# Shaping a minibinder for a Geomicrobium protein

Our target is a phosphoglycerate mutase family 2 protein from an unclassified Geomicrobium.

Target sequence: MKTTIYFIRHAHSPFVFGEERERPLSDQGIAEAKRLRPVLSQIRFDHVFSSPYKRAIQTIEYALPHARISIHESLRERPIKGNYKLANEERMIALERSFIDIDFCLEGGETVREAQVRALPVIFNIIAKKDWSNVAVGTHGNIMTSIMNYFDPAAFGYRYWGHTSKPDIIKLAFRGYHLDAVERLHHP

Starting binder: SRERYLEFRERFAGMRNAEILQAYAEVNFGELSPEDQRLFRRALEDHARERGKDAILRFLAEQ

Co-folded model of the target and the binder:
């Protein structure tokens, strides 16, 4: 039984404190999402999921303009802290620490383990669908790395998160419930 | 039966995450009776709970 899951990390979206769910793609982000079409059009997707966050939905809408999108709350970004301001350096230190100790988060945040508990059932249900060979998942950098961390903690942590881009296409090849291979697809 | 349940528990003792999920997926295609399938699933859930497999437990609960 083989399943390929394509994580599509959303394109550029300016940070706006307090508007994580609703902040849209920038004009640059829209252009970036459209540039994913040539790569993605070569793949026949059996189903398409997305995070409920606007920037993830928009990225899929522009990159796969004819797709019917299933929204799943469990695919939303992992918050590293509560609803308060924190300097970028402190946020990055906390993010890195959260991948070293998956039970760690700042106050009001979500740990990597907690994110795995809510999000992995979606991944397992995708794999369980015997008729689904290729599935797209519109998502975010932190949550997708948290999911991948479950399958290989040494390979998928803070350093891996730092190497990904906005947007990105990450191909996960499963053999049954084993993650057999990971490949970042080239895109302009 | 209790003896059957314990046989299933023993089968699962060394399984890792992917093996647990695969065992669950295959129980419906086996030649087990409906009663044995229920015992198999119960034993599998108990094994996952004992080992703190929270993501797997949440998945199983949603089936």
């Amino acid at each position: 039984m083989k399943t390929t899951i394509y994580f599509i990390r959303h394109a550029h979206s300016p940070f706006v404190f307090g508007e994580e769910r609703e902040r849209p793609l920038s004009d640059q982000g829209i252009a970036e999402a459209k540039r994913l079409r040539p790569v993605l059009s070569q793949i026949r997707f059996d189903h398409v999921f997305s995070s409920p966050y606007k920037r993830a939905i928009q990225t899929i809408e522009y990159a796969l303009p004819h797709a019917r999108i299933s929204i799943h709350e469990s695919l939303r970004e992992r918050p590293i802290k509560g609803n308060y301001k924190l300097a970028n350096e402190e946020r990055m230190i906390a993010l890195e620490r959260s991948f070293i100790d998956i039970d760690f988060c700042l106050e009001g945040g979500e740990t990597v383990r907690e994110a795995q508990v809510r999000a992995l059932p979606v991944i397992f249900n995708i794999i369980a669908k015997k008729d689904w060979s290729n599935v797209a998942v519109g998502t975010h950098g932190n949550i997708m790395t948290s999911i991948m961390n479950y399958f290989d903690p040494a390979a998928f942590g803070y350093r891996y998160w730092g190497h990904t881009s906005k947007p990105d296409i990450i191909k996960l090849a499963f053999r049954g419930y084993h993650l057999d291979a990971v490949e970042r697809l080239h895109h302009p | 039966s209790r003896e059957r349940y314990l046989e299933f528990r023993e089968r699962f003792a060394g399984m890792r995450n992917a093996e647990i999920l695969q065992a669950y997926a295959e129980v419906n295609f086996g030649e087990l009776s409906p009663e044995d399938q229920r015992l198999f699933r119960r034993a599998l859930e108990d094994h996952a709970r004992e080992r703190g497999k929270d993501a797997i437990l949440r998945f199983l609960a949603e089936q």

Every structure and outcome I describe is a prediction, with no measurement behind it.

## Helices 2 and 4 against the target

We begin with Q22L/F59I/Q63T. The binder's Gln22 grazes target Gly176 and Tyr177, its Phe59 rests on target Pro121, Phe124 and Asn125, and its Gln63 hydrogen-bonds to that asparagine. If I had to sum up the prediction, it'd be much worse. No reliable pose emerges, perhaps because a ring and a polar amide go together. The starting design remains our best so far, the incumbent.

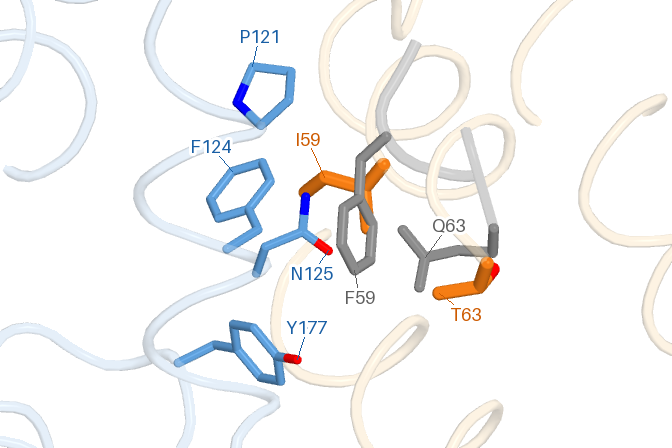
F59I/Q63T near target Pro121, Phe124 and Asn125, with old side chains gray, new ones orange and target residues blue. Here and below, any dashes link polar atoms that lie close in one sampled model; the discussion ignores those that don't recur across predictions.

Round two is A25M/F59L, changing an alanine that brushes target Tyr177 and that same ring. It sharply weakens predicted binding, and the pose is unresolved. Leucine may be a poor stand-in for a flat ring, or methionine may crowd the tyrosine.

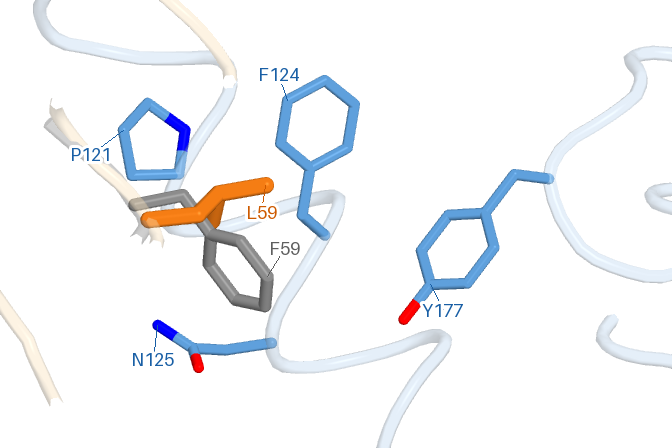
F59L beside target Pro121, Phe124 and Asn125.

In N17S/K53L/A55E, the binder's asparagine starts out hydrogen-bonded to target Tyr150, its lysine has no lasting contact, and its alanine meets target Leu120. This round is worth a look, because it severely impairs modelled binding. Without a trustworthy pose, I can only suspect the shortened polar side chain or the charge beside leucine.

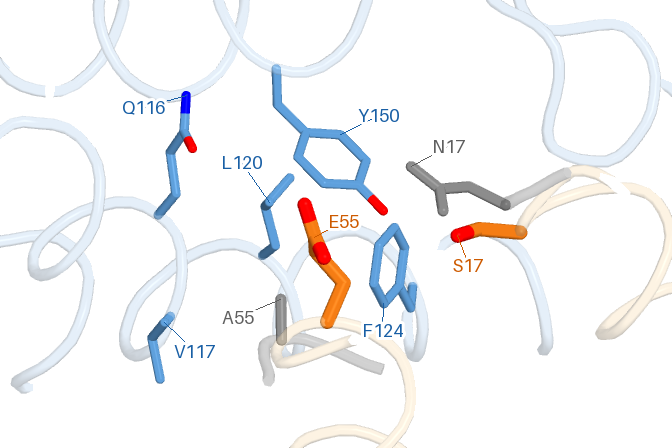
A55E/N17S near target Leu120 and Tyr150.

Next comes D54H/F59Y/E62F. Besides the Phe59 ring, this replaces binder Asp54, against target Val117, and binder Glu62, which skims target Pro121 and Asn125. In a word, the prediction is worse, by a long way. The binder finds no clear placement; the added bulk along helix 4 may be too much.

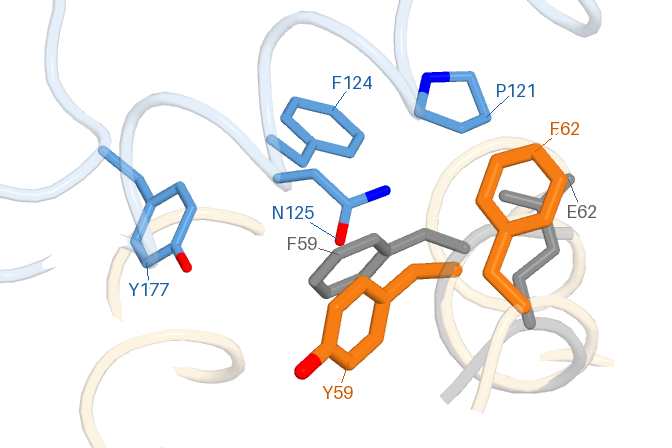
F59Y/E62F beside target Pro121, Phe124 and Asn125.

Round five, E3R/Q22A/R49K, changes two binder residues without steady contacts, plus the glutamine grazing target Gly176 and Tyr177. It greatly weakens computed binding and leaves the pose uncertain. Such faint contacts don't explain the loss.

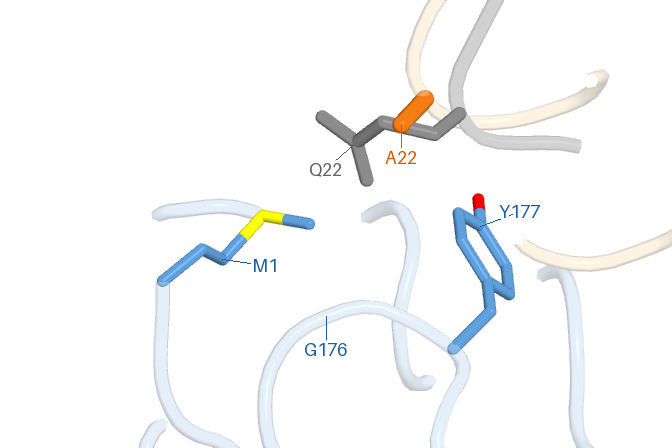
Q22A near target Gly176 and Tyr177.

Now take L21Y/R58F/E62Y. Binder Leu21 lies against target Phe124 and Tyr177, while binder Arg58 and, lightly, Glu62 meet target Pro121. It deserves a look because predicted binding suffers badly. There is no dependable pose, and I suspect the new rings are hard to accommodate.

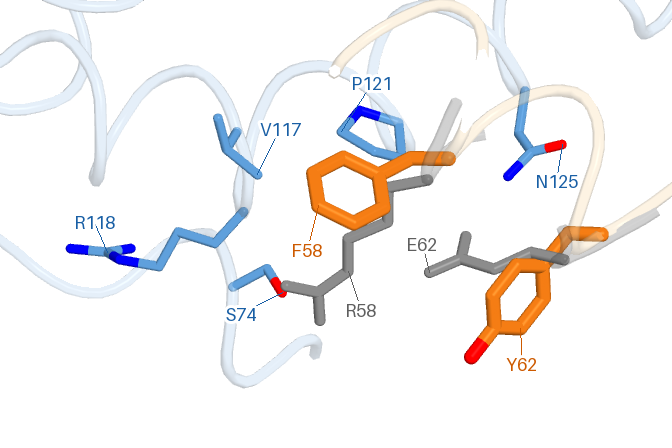
R58F/E62Y near target Val117, Pro121 and Asn125.

N17V/F59D replaces the binder's hydrogen-bond partner for target Tyr150 and its ring on target Phe124. My summary of the prediction: far worse. No convincing complex forms. Valine's side chain cannot hydrogen-bond, and aspartate brings charge to a largely nonpolar patch, so either could be responsible.

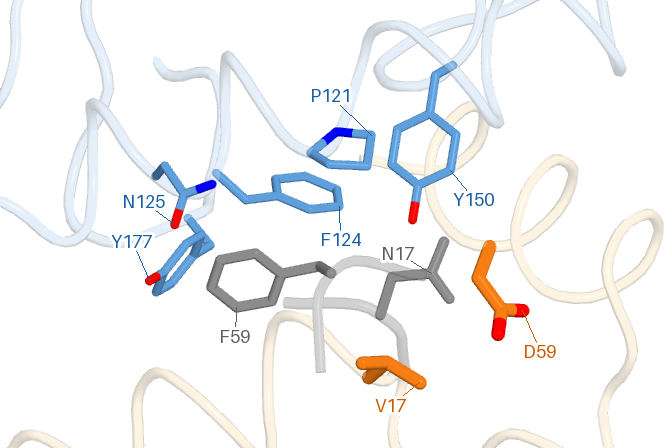
F59D/N17V with target Pro121, Phe124 and Tyr150.

Round eight is A18W/L21Q/A55K. Binder Ala18 touches target Tyr177 and His178, binder Leu21 touches target Phe124 and Tyr177, and binder Ala55 touches target Leu120. The set weakens expected binding drastically, with no settled pose. Plausibly tryptophan is too large, or the polar newcomers suit their greasy surroundings poorly.

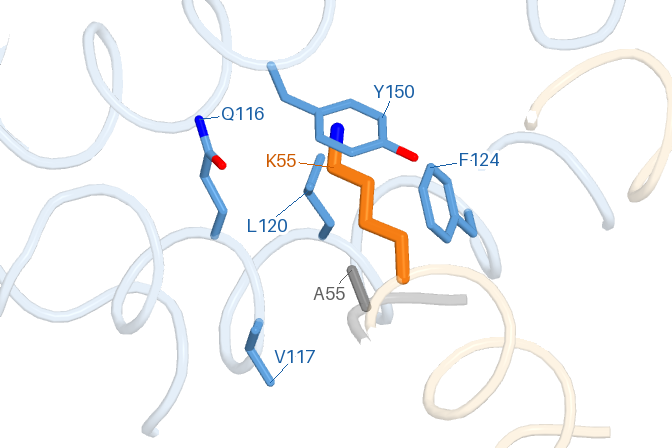
A55K among target Val117, Leu120 and Phe124.

With F29S/F59G/E62K, we change binder Phe29, just reaching target Lys130, and the ring and glutamate near target Pro121 and Asn125. This one merits attention because it heavily impairs modelled binding. The placement is unreliable; glycine probably costs both packing and helix stability, though it isn't tested alone.

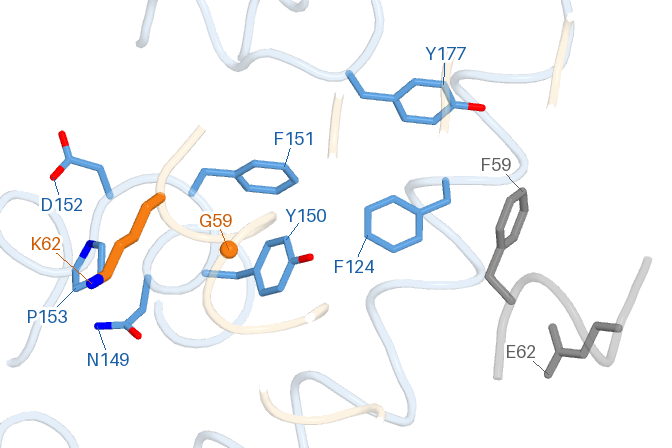
F59G/E62K with target Phe124, Tyr150 and Tyr177.

Round ten is I20L/Y24F/F59Y. Binder Ile20 and Tyr24 make no steady target contact, and Phe59 sits on the target's Pro121, Phe124 and Asn125. If I had to sum up this prediction, it'd be much better, and we have a new incumbent.

Binder Tyr59 keeps the ring's partners, Leu20 and Phe24 stay off the interface, and Arg58 now leans on the target's Val117. Tyrosine preserves the aromatic face, while the other substitutions may adjust the binder's own packing. Remember that F59Y also appears in round four's loss, so its company seems to matter.

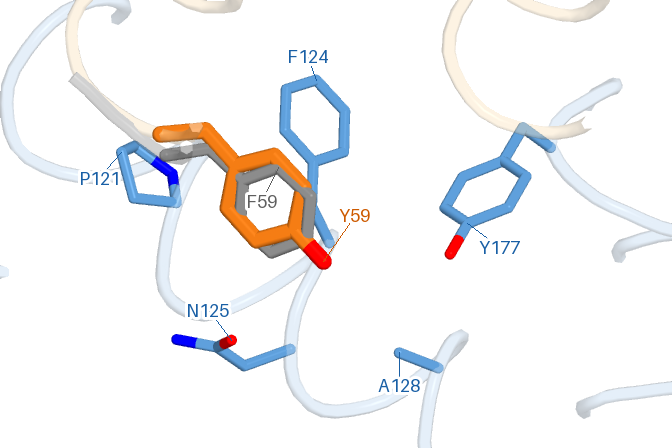
F59Y against target Pro121, Phe124 and Asn125.

## Around the target's Leu120 and Tyr177

On that background comes A18S/D54T/A55V. Binder Ala18 meets target Tyr177 and His178, binder Asp54 now only skims target Arg113 and Val117, and binder Ala55 meets target Leu120. The trio improves predicted binding and is carried forward.

Binder Ser18 and Thr54 keep their predecessors' contacts, but Val55 spreads across the target's Gln116, Val117, Leu120, Phe124 and Tyr150. Elsewhere, binder Phe29 settles against target Lys130, and binder Tyr59 loses its packing with target Asn125. My guess is that valine fills nonpolar space that alanine leaves open, although this round doesn't isolate it.

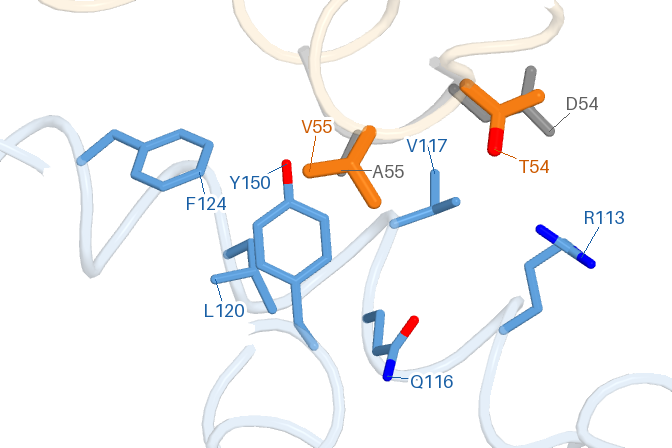
A55V/D54T with target Arg113, Val117, Leu120 and Tyr150.

Round twelve is L21W/A25G/Y59Q. Binder Leu21 and Ala25 both press on target Tyr177, the leucine also on target Phe124, and binder Tyr59 covers target Pro121 and Phe124. It's worth a look, because computed binding falls steeply. No credible pose remains. Crowding by tryptophan, a helix loosened by glycine and the missing tyrosine ring are all candidates.

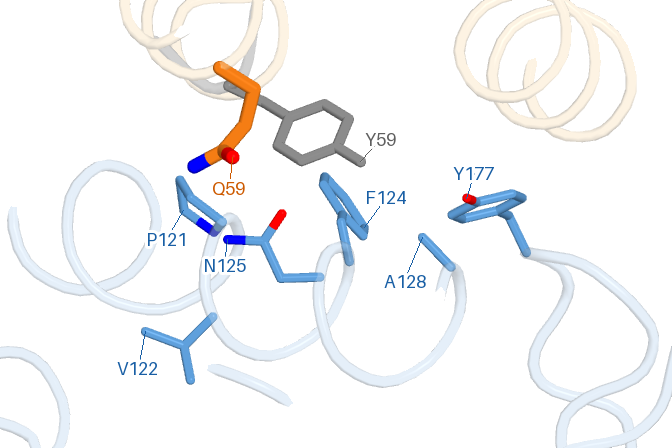
Y59Q beside target Pro121, Phe124 and Asn125.

S18I/F29W enlarges the binder's serine on target Tyr177 and His178, and its phenylalanine on target Lys130. In a word, the prediction is worse, and greatly so. With the pose undetermined, I can only infer that at least one site lacks room.

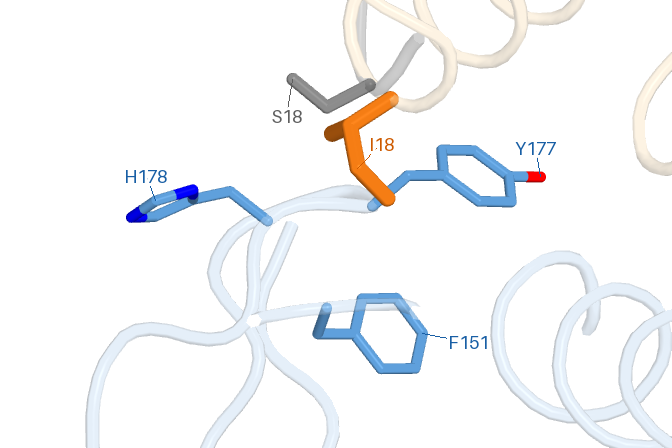
S18I near target Tyr177 and His178.

Then we have Q22E/F29Y/V55E. Binder Gln22 now rests on target Tyr177, binder Phe29 on target Lys130, and binder Val55 on the patch around target Leu120. These substitutions strongly weaken predicted binding, giving no firm pose. Burying glutamate's charge there would probably be costly.

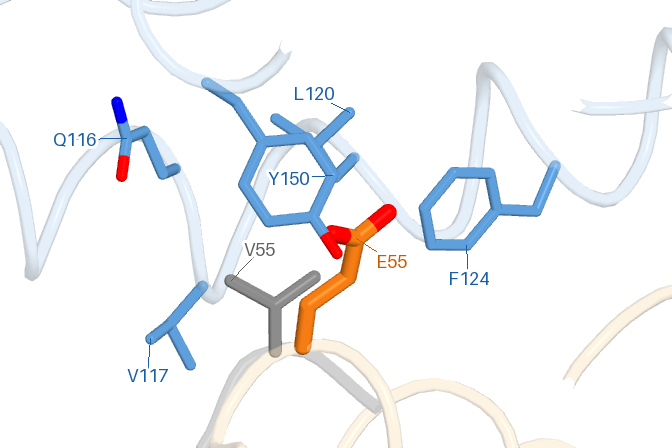
V55E among target Val117, Leu120 and Phe124.

Round fifteen, N17D/V27L/V55E, changes that same valine, the binder's asparagine hydrogen-bonded to target Tyr150, and binder Val27, which has no steady contact. Look at this one too, because it badly impairs modelled binding. Again the pose is unclear. Every variant with glutamate at binder position 55 has lost, which suggests the charge is unwelcome, though other substitutions always accompany it.

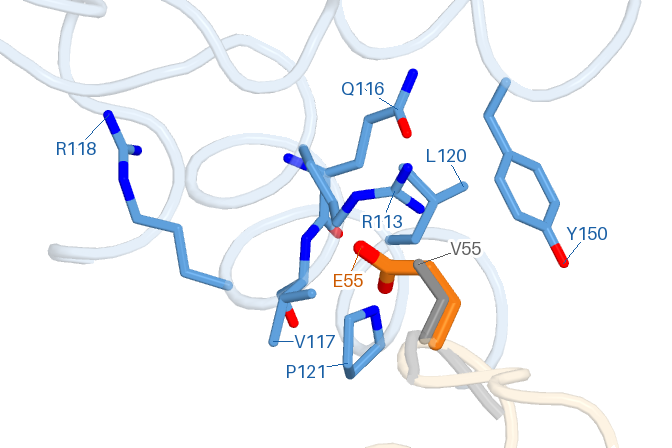
V55E near target Val117, Leu120 and Tyr150.

## Helix 3 and the loop beside the interface

R51K/K53L alters the binder's helix 3 and the following loop, where neither old residue holds a target contact. If I had to sum up the prediction in a word, it'd be better, and both substitutions stay. Neither new residue steadily touches the target, so contacts don't explain the gain. K53L is also part of round three's loss, so I wouldn't credit it alone.

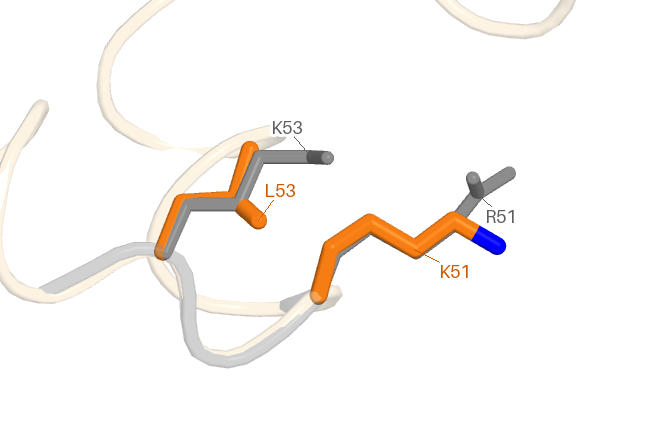
R51K/K53L, with no target residue close enough to draw.

## The interface as a whole

That incumbent is our overall best, carrying A18S/I20L/Y24F/R51K/K53L/D54T/A55V/F59Y. It is predicted to bind far better than the start, with a confidently modelled interface.

Final binder: SRERYLEFRERFAGMRNSELLQAFAEVNFGELSPEDQRLFRRALEDHAREKGLTVILRYLAEQ

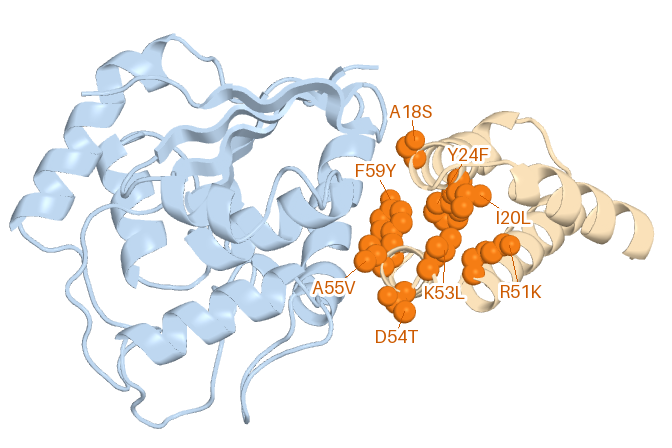
The final complex, with the target pale blue, the binder pale orange and side chains that differ from the start as orange spheres.

So what does this target want? On binder helix 4, the predictions favor a compact hydrophobic residue at 55, here valine, against the target's Val117, Leu120, Phe124 and Tyr150, and an aromatic ring at 59 over the target's Pro121 and Phe124. Alongside, binder Arg58 rests on target Val117, and the binder's terminal Gln63 hydrogen-bonds to target Asn125.

On binder helix 2, they favor modest side chains around target Tyr177: small residues at 18 and 25, leucine at 21 and glutamine at 22.

They disfavor designs with charge at binder position 55, no ring at 59, or extra bulk at 18, 21 or 25. Designs replacing binder Asn17 or Phe29 also fare poorly, although neither is among the final design's main contacts. Since every round combines substitutions, take each of these preferences as an inference.